# A minibinder on the helical face of a Shewanella STAS/SEC14 protein

An arginine stood out at the rim of the site, offering a positive charge beside a leucine-rich helical surface. The target was a STAS/SEC14 domain-containing protein from Shewanella, possibly a single domain of it. All structures and binding effects here were computed rather than measured, and may be mistaken.

Target sequence: MSISYPSITISVARQQAGVLRLHCKVAGEVTDNDCANVAPMCNILMAQNDCFDVLLDMSQFQHCDLKLLYKKLKLAVQYRHLFRHVAIWGTDTWQVSIAALTARLQLTDMHFFEYRAEALSWLDEQA

Starting binder, 63 residues: EKMKITKEIIRQAREFVEDLLEEAGEDVKEIPEEELNRLIAGFIIQAYKDAPPFKELLKQIRQ

Structure prediction before any mutation:
């Protein structure tokens, strides 16, 4: 199962030990319309599963506005129990700038990696 | 070029960060102001590609 739009791609990669792994990619400028386009698939997945592992590819992400970042983080907090392990792949700037806030929001089971292979290896080790 | 961070951007970011902390179960009034300022700076830097360096932004928020 997968859905792909210019700024957001979501696919189900594999099931390991009964936990689905989602591959999510965000690229360029993410808007409210991009979020609306992927919502039906997200709703189906959340209705059918207890929790997920996530590989989040932010390597081509440029930015989003304050409001969209707020909405994204609000959803992450509201659904933090759905996400078992989150591996984020992207630039070092992302990790430094947001680390204190994600820790305070109790999103601490997120780990940042410079390379995709490192992120995948880490997720494989958590199984 | 670095993006200009206005007082309105800082105020919006503060409102968003405070709401997120409340959603997570934190009592925002119990958070030291300097810690809150650091969280706001990190939030702004994440939202804007060319935001000022963290230390420079933190000085702007304190004012």

That arginine, target R104, formed salt bridges with binder E26 and E35. The binder's first helix laid F16 and L20 against target Y70, while its second set F43 among target L66, L69, Y70, L73 and L101. Each mutant was made from the current lead, the best design so far, and compared with it.

## Mutant 1

The binder changed from L to A at position 20 and I to L at position 31. L20 had packed against target Y70, L73, K74 and L105, and I31 against target R104.

The pair was predicted to be very harmful, and no reliable complex emerged. Alanine probably left a hollow where leucine had filled the space between target helices.

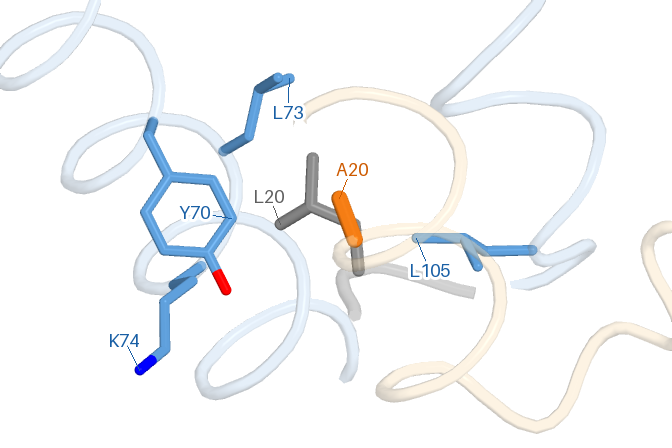
L to A at position 20 beside target Y70, L73, K74 and L105, with the old side chain gray, the new one orange and target residues blue. Only one of the repeated predictions is pictured each time, with dashes for its possible hydrogen bonds; the text counts only contacts that most of the models share.

## Mutant 2

This mutant combined D to N at position 27, E to K at position 30, G to H at position 42 and K to P at position 49. Loop residues D27 and E30 had lacked steady target partners; G42 had grazed target S97 and I98, and K49 target Q62 and H63.

The set was predicted to be helpful and became the current lead. H42 hydrogen-bonded to target S97 and packed against A100 and L101, P49 rested on target H63, and N27 and K30 stayed unengaged. Giving helical position 42 a side chain may have helped, though its share was not isolated.

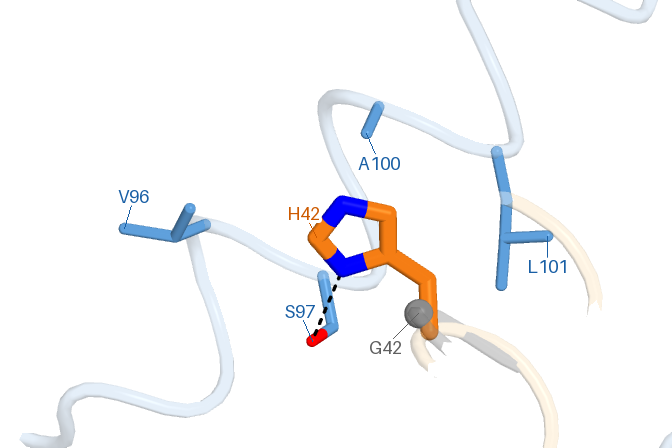
G to H at position 42, with target V96, S97, A100 and L101.

## Mutant 3

Next came E to Y at position 26 and L to Q at position 39. Both old residues had touched target R104, with E26 also hydrogen-bonding to target Q106.

The prediction was harmful. Y26 traded the salt bridge for a hydrogen bond to the target R104 backbone, and Q39 still touched that arginine, but binder L20 and L21 lost target L105. Polar glutamine may have suited this hydrophobic edge poorly.

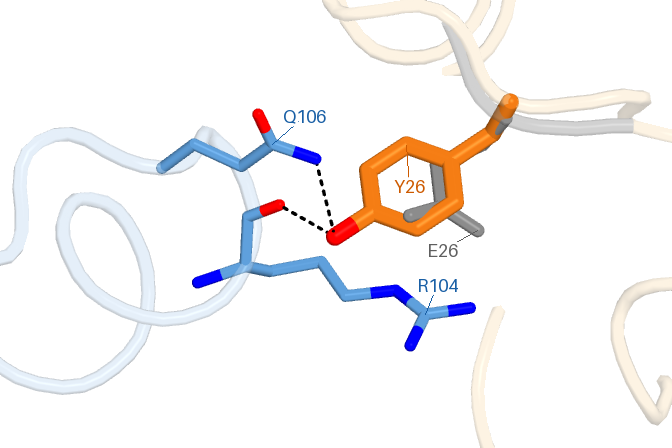
E to Y at position 26, with target R104 and Q106.

## Mutant 4

I to Q at position 9 accompanied L to R at position 20. I9 had only brushed target L66, whereas L20 had nestled among target Y70, L73, K74 and L105.

These mutations were predicted to be severely harmful, leaving the binder without a dependable placement. Arginine probably brought an unwelcome charge between the target's leucines and K74.

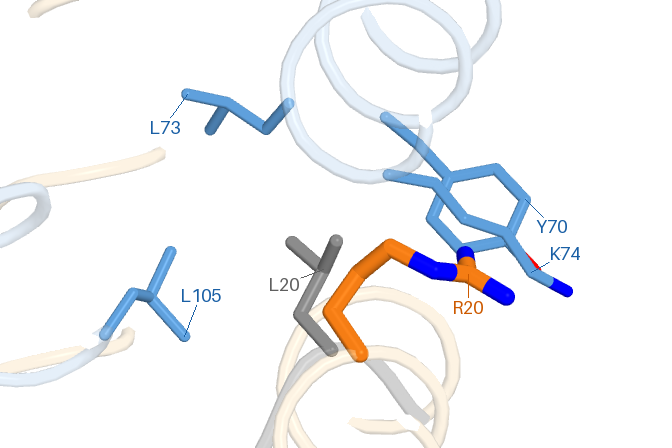
L to R at position 20, overlaid on the earlier pose, with target Y70, L73, K74 and L105.

## Mutant 5

The first helix took L to H at position 20 and E to R at position 23. A turn beyond L20 and its pocket, E23 had lain against target K74, V77 and Q78, hydrogen-bonding to the last.

A strongly harmful effect was predicted, with no trustworthy bound arrangement. Histidine may have been too polar for the pocket, and arginine may have been repelled by target K74.

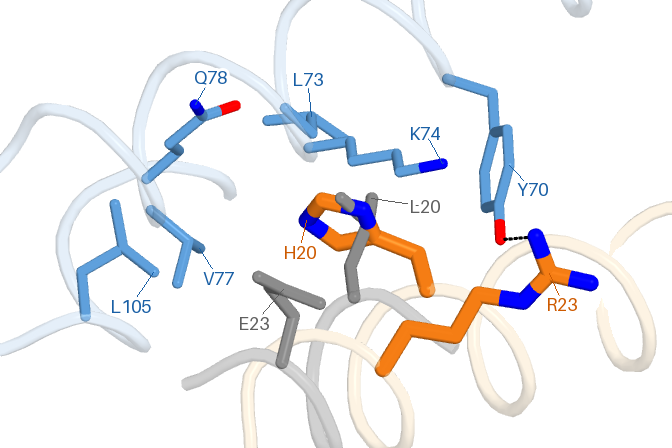
L to H at position 20 and E to R at position 23, with target Y70, L73, K74, V77, Q78 and L105.

## Mutant 6

L to F at position 20 was paired with P to Q at position 49. The leucine had occupied the pocket beside target L73, and the proline had touched target H63.

Together they were predicted to be very harmful, and the complex could not be modelled with confidence. Phenylalanine kept the hydrophobic character, so shape may have mattered, although losing proline could also have loosened the binder's loop.

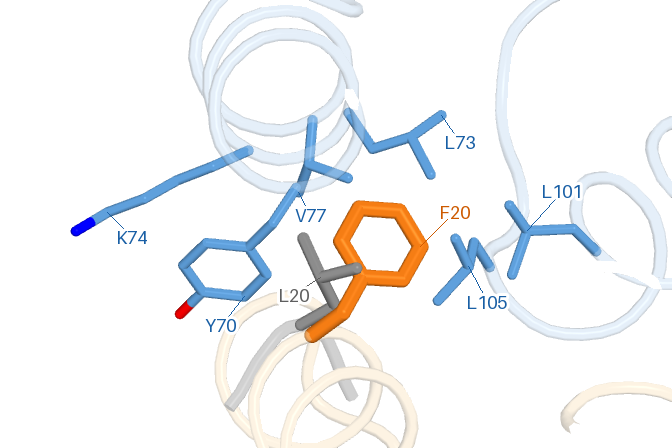
L to F at position 20, with target Y70, L73, K74, V77, L101 and L105.

## Mutant 7

The mutations were L to F at position 20, A to Y at position 24, I to L at position 44 and A to M at position 47. L20 and A24 had shared target L105; A47 had packed against target L66, which I44 only skimmed.

This combination was predicted to be highly harmful. No convincing pose remained, perhaps because several larger side chains crowded the interface.

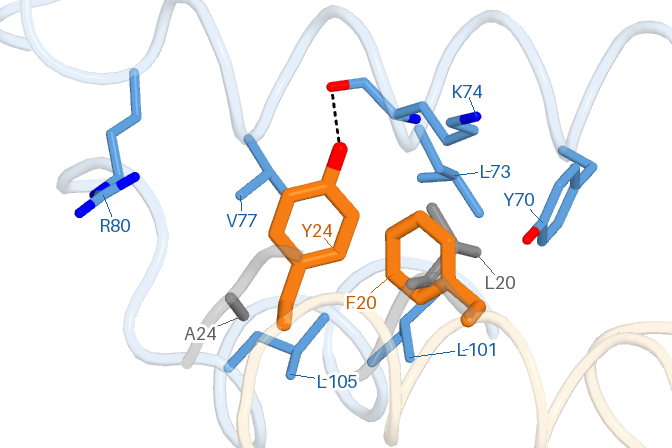
L to F at position 20 and A to Y at position 24, with target Y70, L73, V77, R80 and L105.

## Mutant 8

L to A at position 21 came with A to V at positions 24 and 47 and P to V at position 49. On the target, L21 had touched R104 and L105, A24 had met L105, A47 L66, and P49 H63.

The outcome was predicted to be very harmful. The binder docked differently, with V24 against target K74, V77 and Q78, V49 against target F61, and A21 and V47 scarcely engaged. Branched valines may have fitted the helices poorly, but the contacts did not identify what drove the shift.

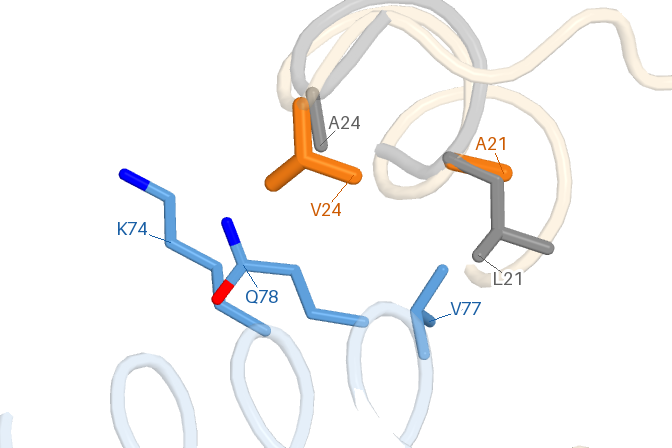
A to V at position 24 and L to A at position 21, with the old binder overlaid on the new pose beside target K74, V77 and Q78.

## Mutant 9

This mutant carried A to M at position 24, I to Y at position 31, I to T at position 45 and Q to W at position 46. Their respective target partners had been L105, R104 (faintly), S97, and L69 with I98.

The group was predicted to be strongly harmful. New contacts did appear: W46 reached target L73 and L101, M24 reached target V77, R80 and Q106, and Y31 hydrogen-bonded to target R104. However, binder L21 lost target R104 and L105, suggesting that added bulk displaced existing packing.

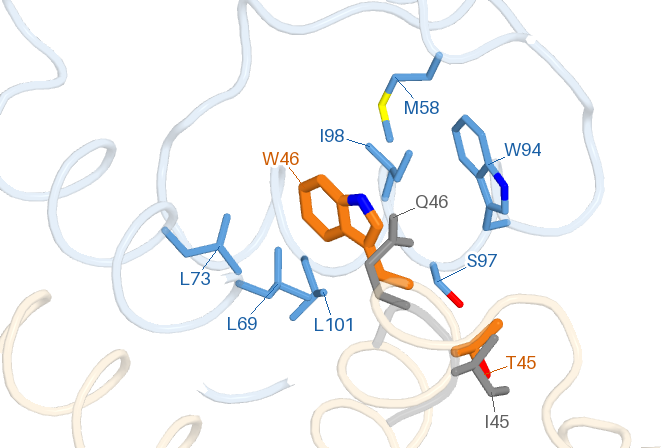
Q to W at position 46 and I to T at position 45, with target L69, L73, W94, S97, I98 and L101.

## Mutant 10

Here L to A at position 20 joined L to N at position 39. L20 had spanned target Y70, L73, K74 and L105, while L39 had leaned on target R104.

Losing both leucines was predicted to be very harmful, and the binder's placement became uncertain. Missing hydrophobic packing was the likely cause.

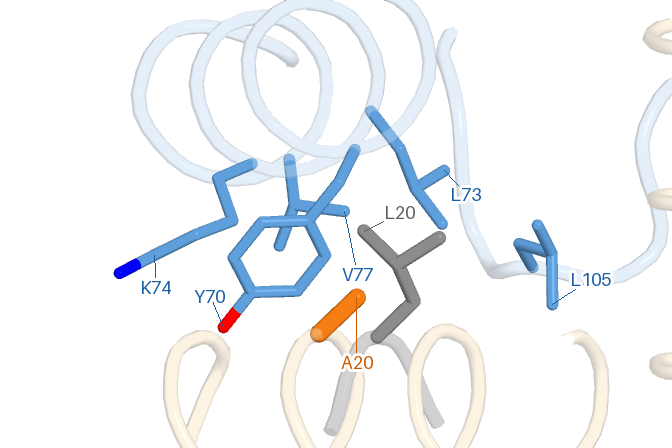
L to A at position 20, with target Y70, L73, K74, V77 and L105.

## Mutant 11

E to Y at position 26 was combined with Q to M at position 46. E26 had engaged target R104 and Q106, and Q46 had lain against target L69 and I98.

Predicted to be helpful, both mutations passed into the current lead. Y26 packed against and hydrogen-bonded to target R104 and Q106, while M46 added target S97 and L101. Flexible, nonpolar methionine plausibly suited this greasy patch. Since Y26 had also appeared in mutant 3, the accompanying mutation evidently mattered.

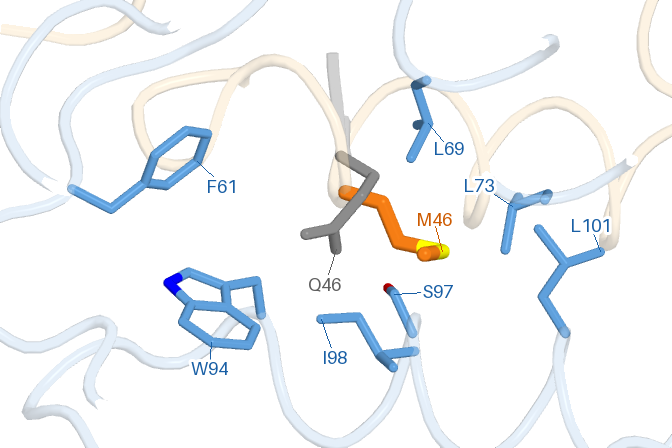
Q to M at position 46, with target L69, L73, W94, S97, I98 and L101.

## Mutant 12

The binder received I to M at position 9 and H to D at position 42. I9 had grazed target L66; H42 had hydrogen-bonded to target S97 and touched A100.

A helpful effect was predicted, making this the current lead. M9 packed against target L66, D42 kept the hydrogen bond to target S97, and binder A47 moved from target L66 to L69. Either methionine's reach or aspartate's compactness could have contributed.

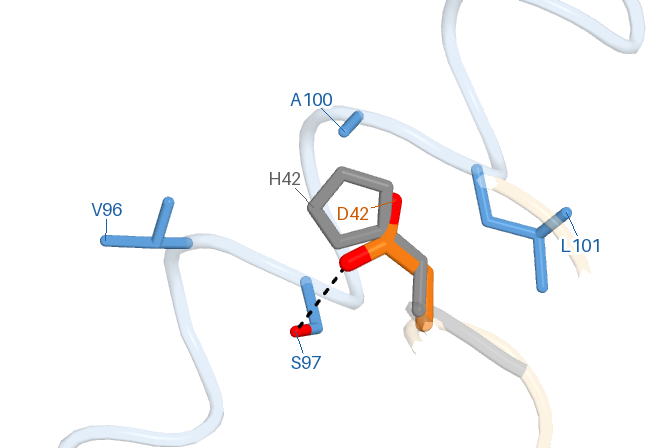
H to D at position 42, with target V96, S97, A100 and L101.

## Mutant 13

The mutations were Q to E at position 12, F to L at position 16, Y to E at position 26 and P to K at position 49. Q12 had brushed target L66, and F16 had covered target L66, K67 and Y70. Y26 had held target R104 and Q106, while P49 now lay against target F61, H63 and W94.

The set was predicted to be harmful. E12 packed against target L66 and E26 regained its salt bridge, but L16 lost target K67 and K49 retained only target H63. The lost ring packing probably outweighed the gains.

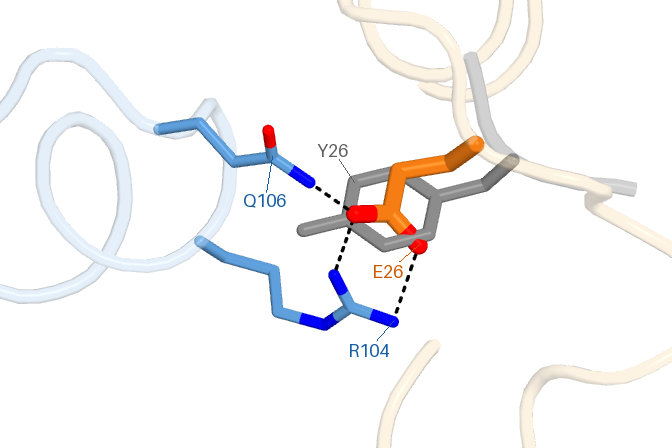
Y to E at position 26, with target R104 and Q106.

## Mutant 14

The second helix took E to R at position 35 and I to Q at position 45. E35 had formed a salt bridge with target R104, and I45 had packed against target W94 and S97.

This pair was predicted to be severely harmful. R35 found no steady partner, Q45 hydrogen-bonded to target S97 but left W94, and binder Y26 lost some of its contacts. Charge repulsion from target R104 and reduced hydrophobic cover were both plausible causes.

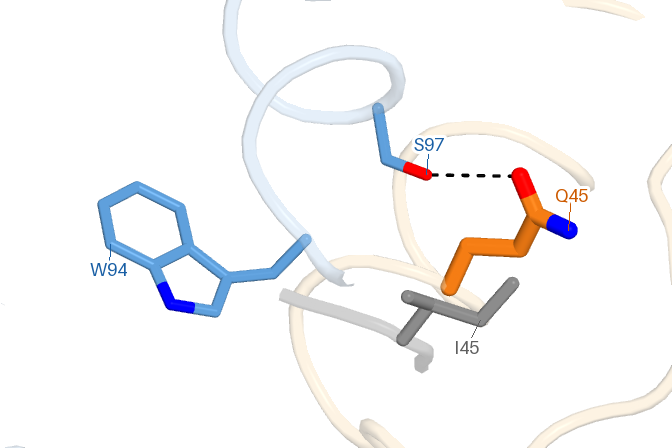
I to Q at position 45, with target W94 and S97.

## Mutant 15

E to W at position 35 accompanied M to A at position 46. E35 had paired with target R104, and M46 had sat against target L69, L73 and I98.

The mutations were predicted to be harmful. W35 lay against target R104 without a salt bridge, A46 reached only target I98, and binder Y26 again shed contacts. Alanine was probably too short, and the lost charge pairing may have added to the cost.

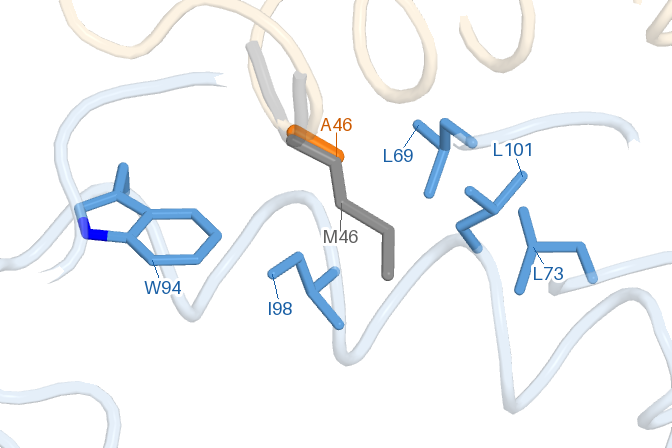
M to A at position 46, with target L69, L73, W94, I98 and L101.

## Mutant 16

D to N at position 19 came with E to F at position 23. D19 had hydrogen-bonded to target Y70 and formed a salt bridge with K74; E23 had contacted target K74, V77 and Q78.

The effect was predicted to be very harmful, with no credible complex. Removing both acids probably deprived target K74 of a complementary surface.

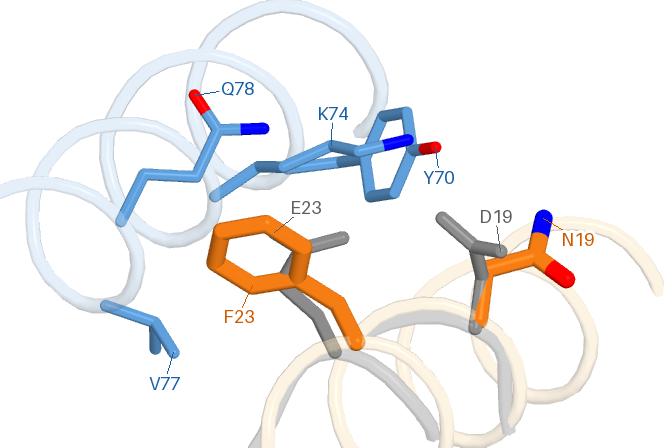
E to F at position 23 and D to N at position 19, overlaid on the earlier pose, with target Y70, K74, V77 and Q78.

## What the predictions favored

Mutant 12 was the best design overall, predicted to be far better than the start, with a confidently modelled interface. It carried M9, Y26, N27, K30, D42, M46 and P49.

Final sequence: EKMKITKEMIRQAREFVEDLLEEAGYNVKKIPEEELNRLIADFIIMAYPDAPPFKELLKQIRQ

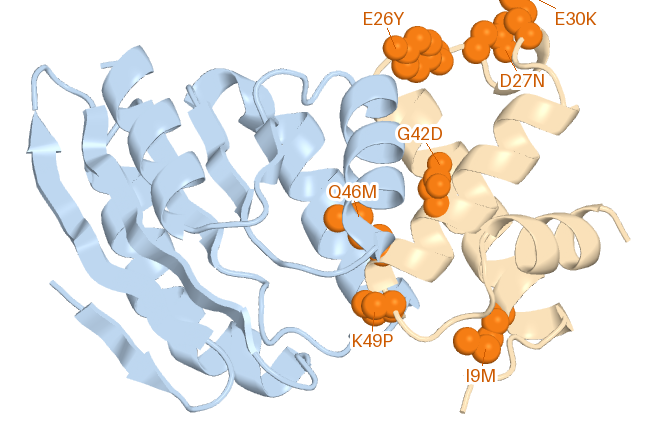
The final complex, with the target pale blue, the binder pale orange and side chains differing from the start as orange spheres.

The predictions favored a closely fitted hydrophobic center. Every mutant replacing binder L20, whether with a smaller, aromatic or charged residue, lost a reliable pose, although none changed it alone. Binder F16 and the never-mutated F43 covered the surface around target L66 and Y70. At binder position 46, methionine appeared preferable to glutamine, short alanine or bulky tryptophan, with I45 and P49 packing nearby against target W94.

Around that center, the predictions favored polar partners: binder acids D19 and E23 near target K74 and Q78, E35 and Y26 at target R104, and a hydrogen-bonding residue at position 42 for target S97. They disfavored combinations that removed or reversed the acids at positions 19, 23 and 35, made L39 polar, or enlarged the alanines at positions 24 and 47.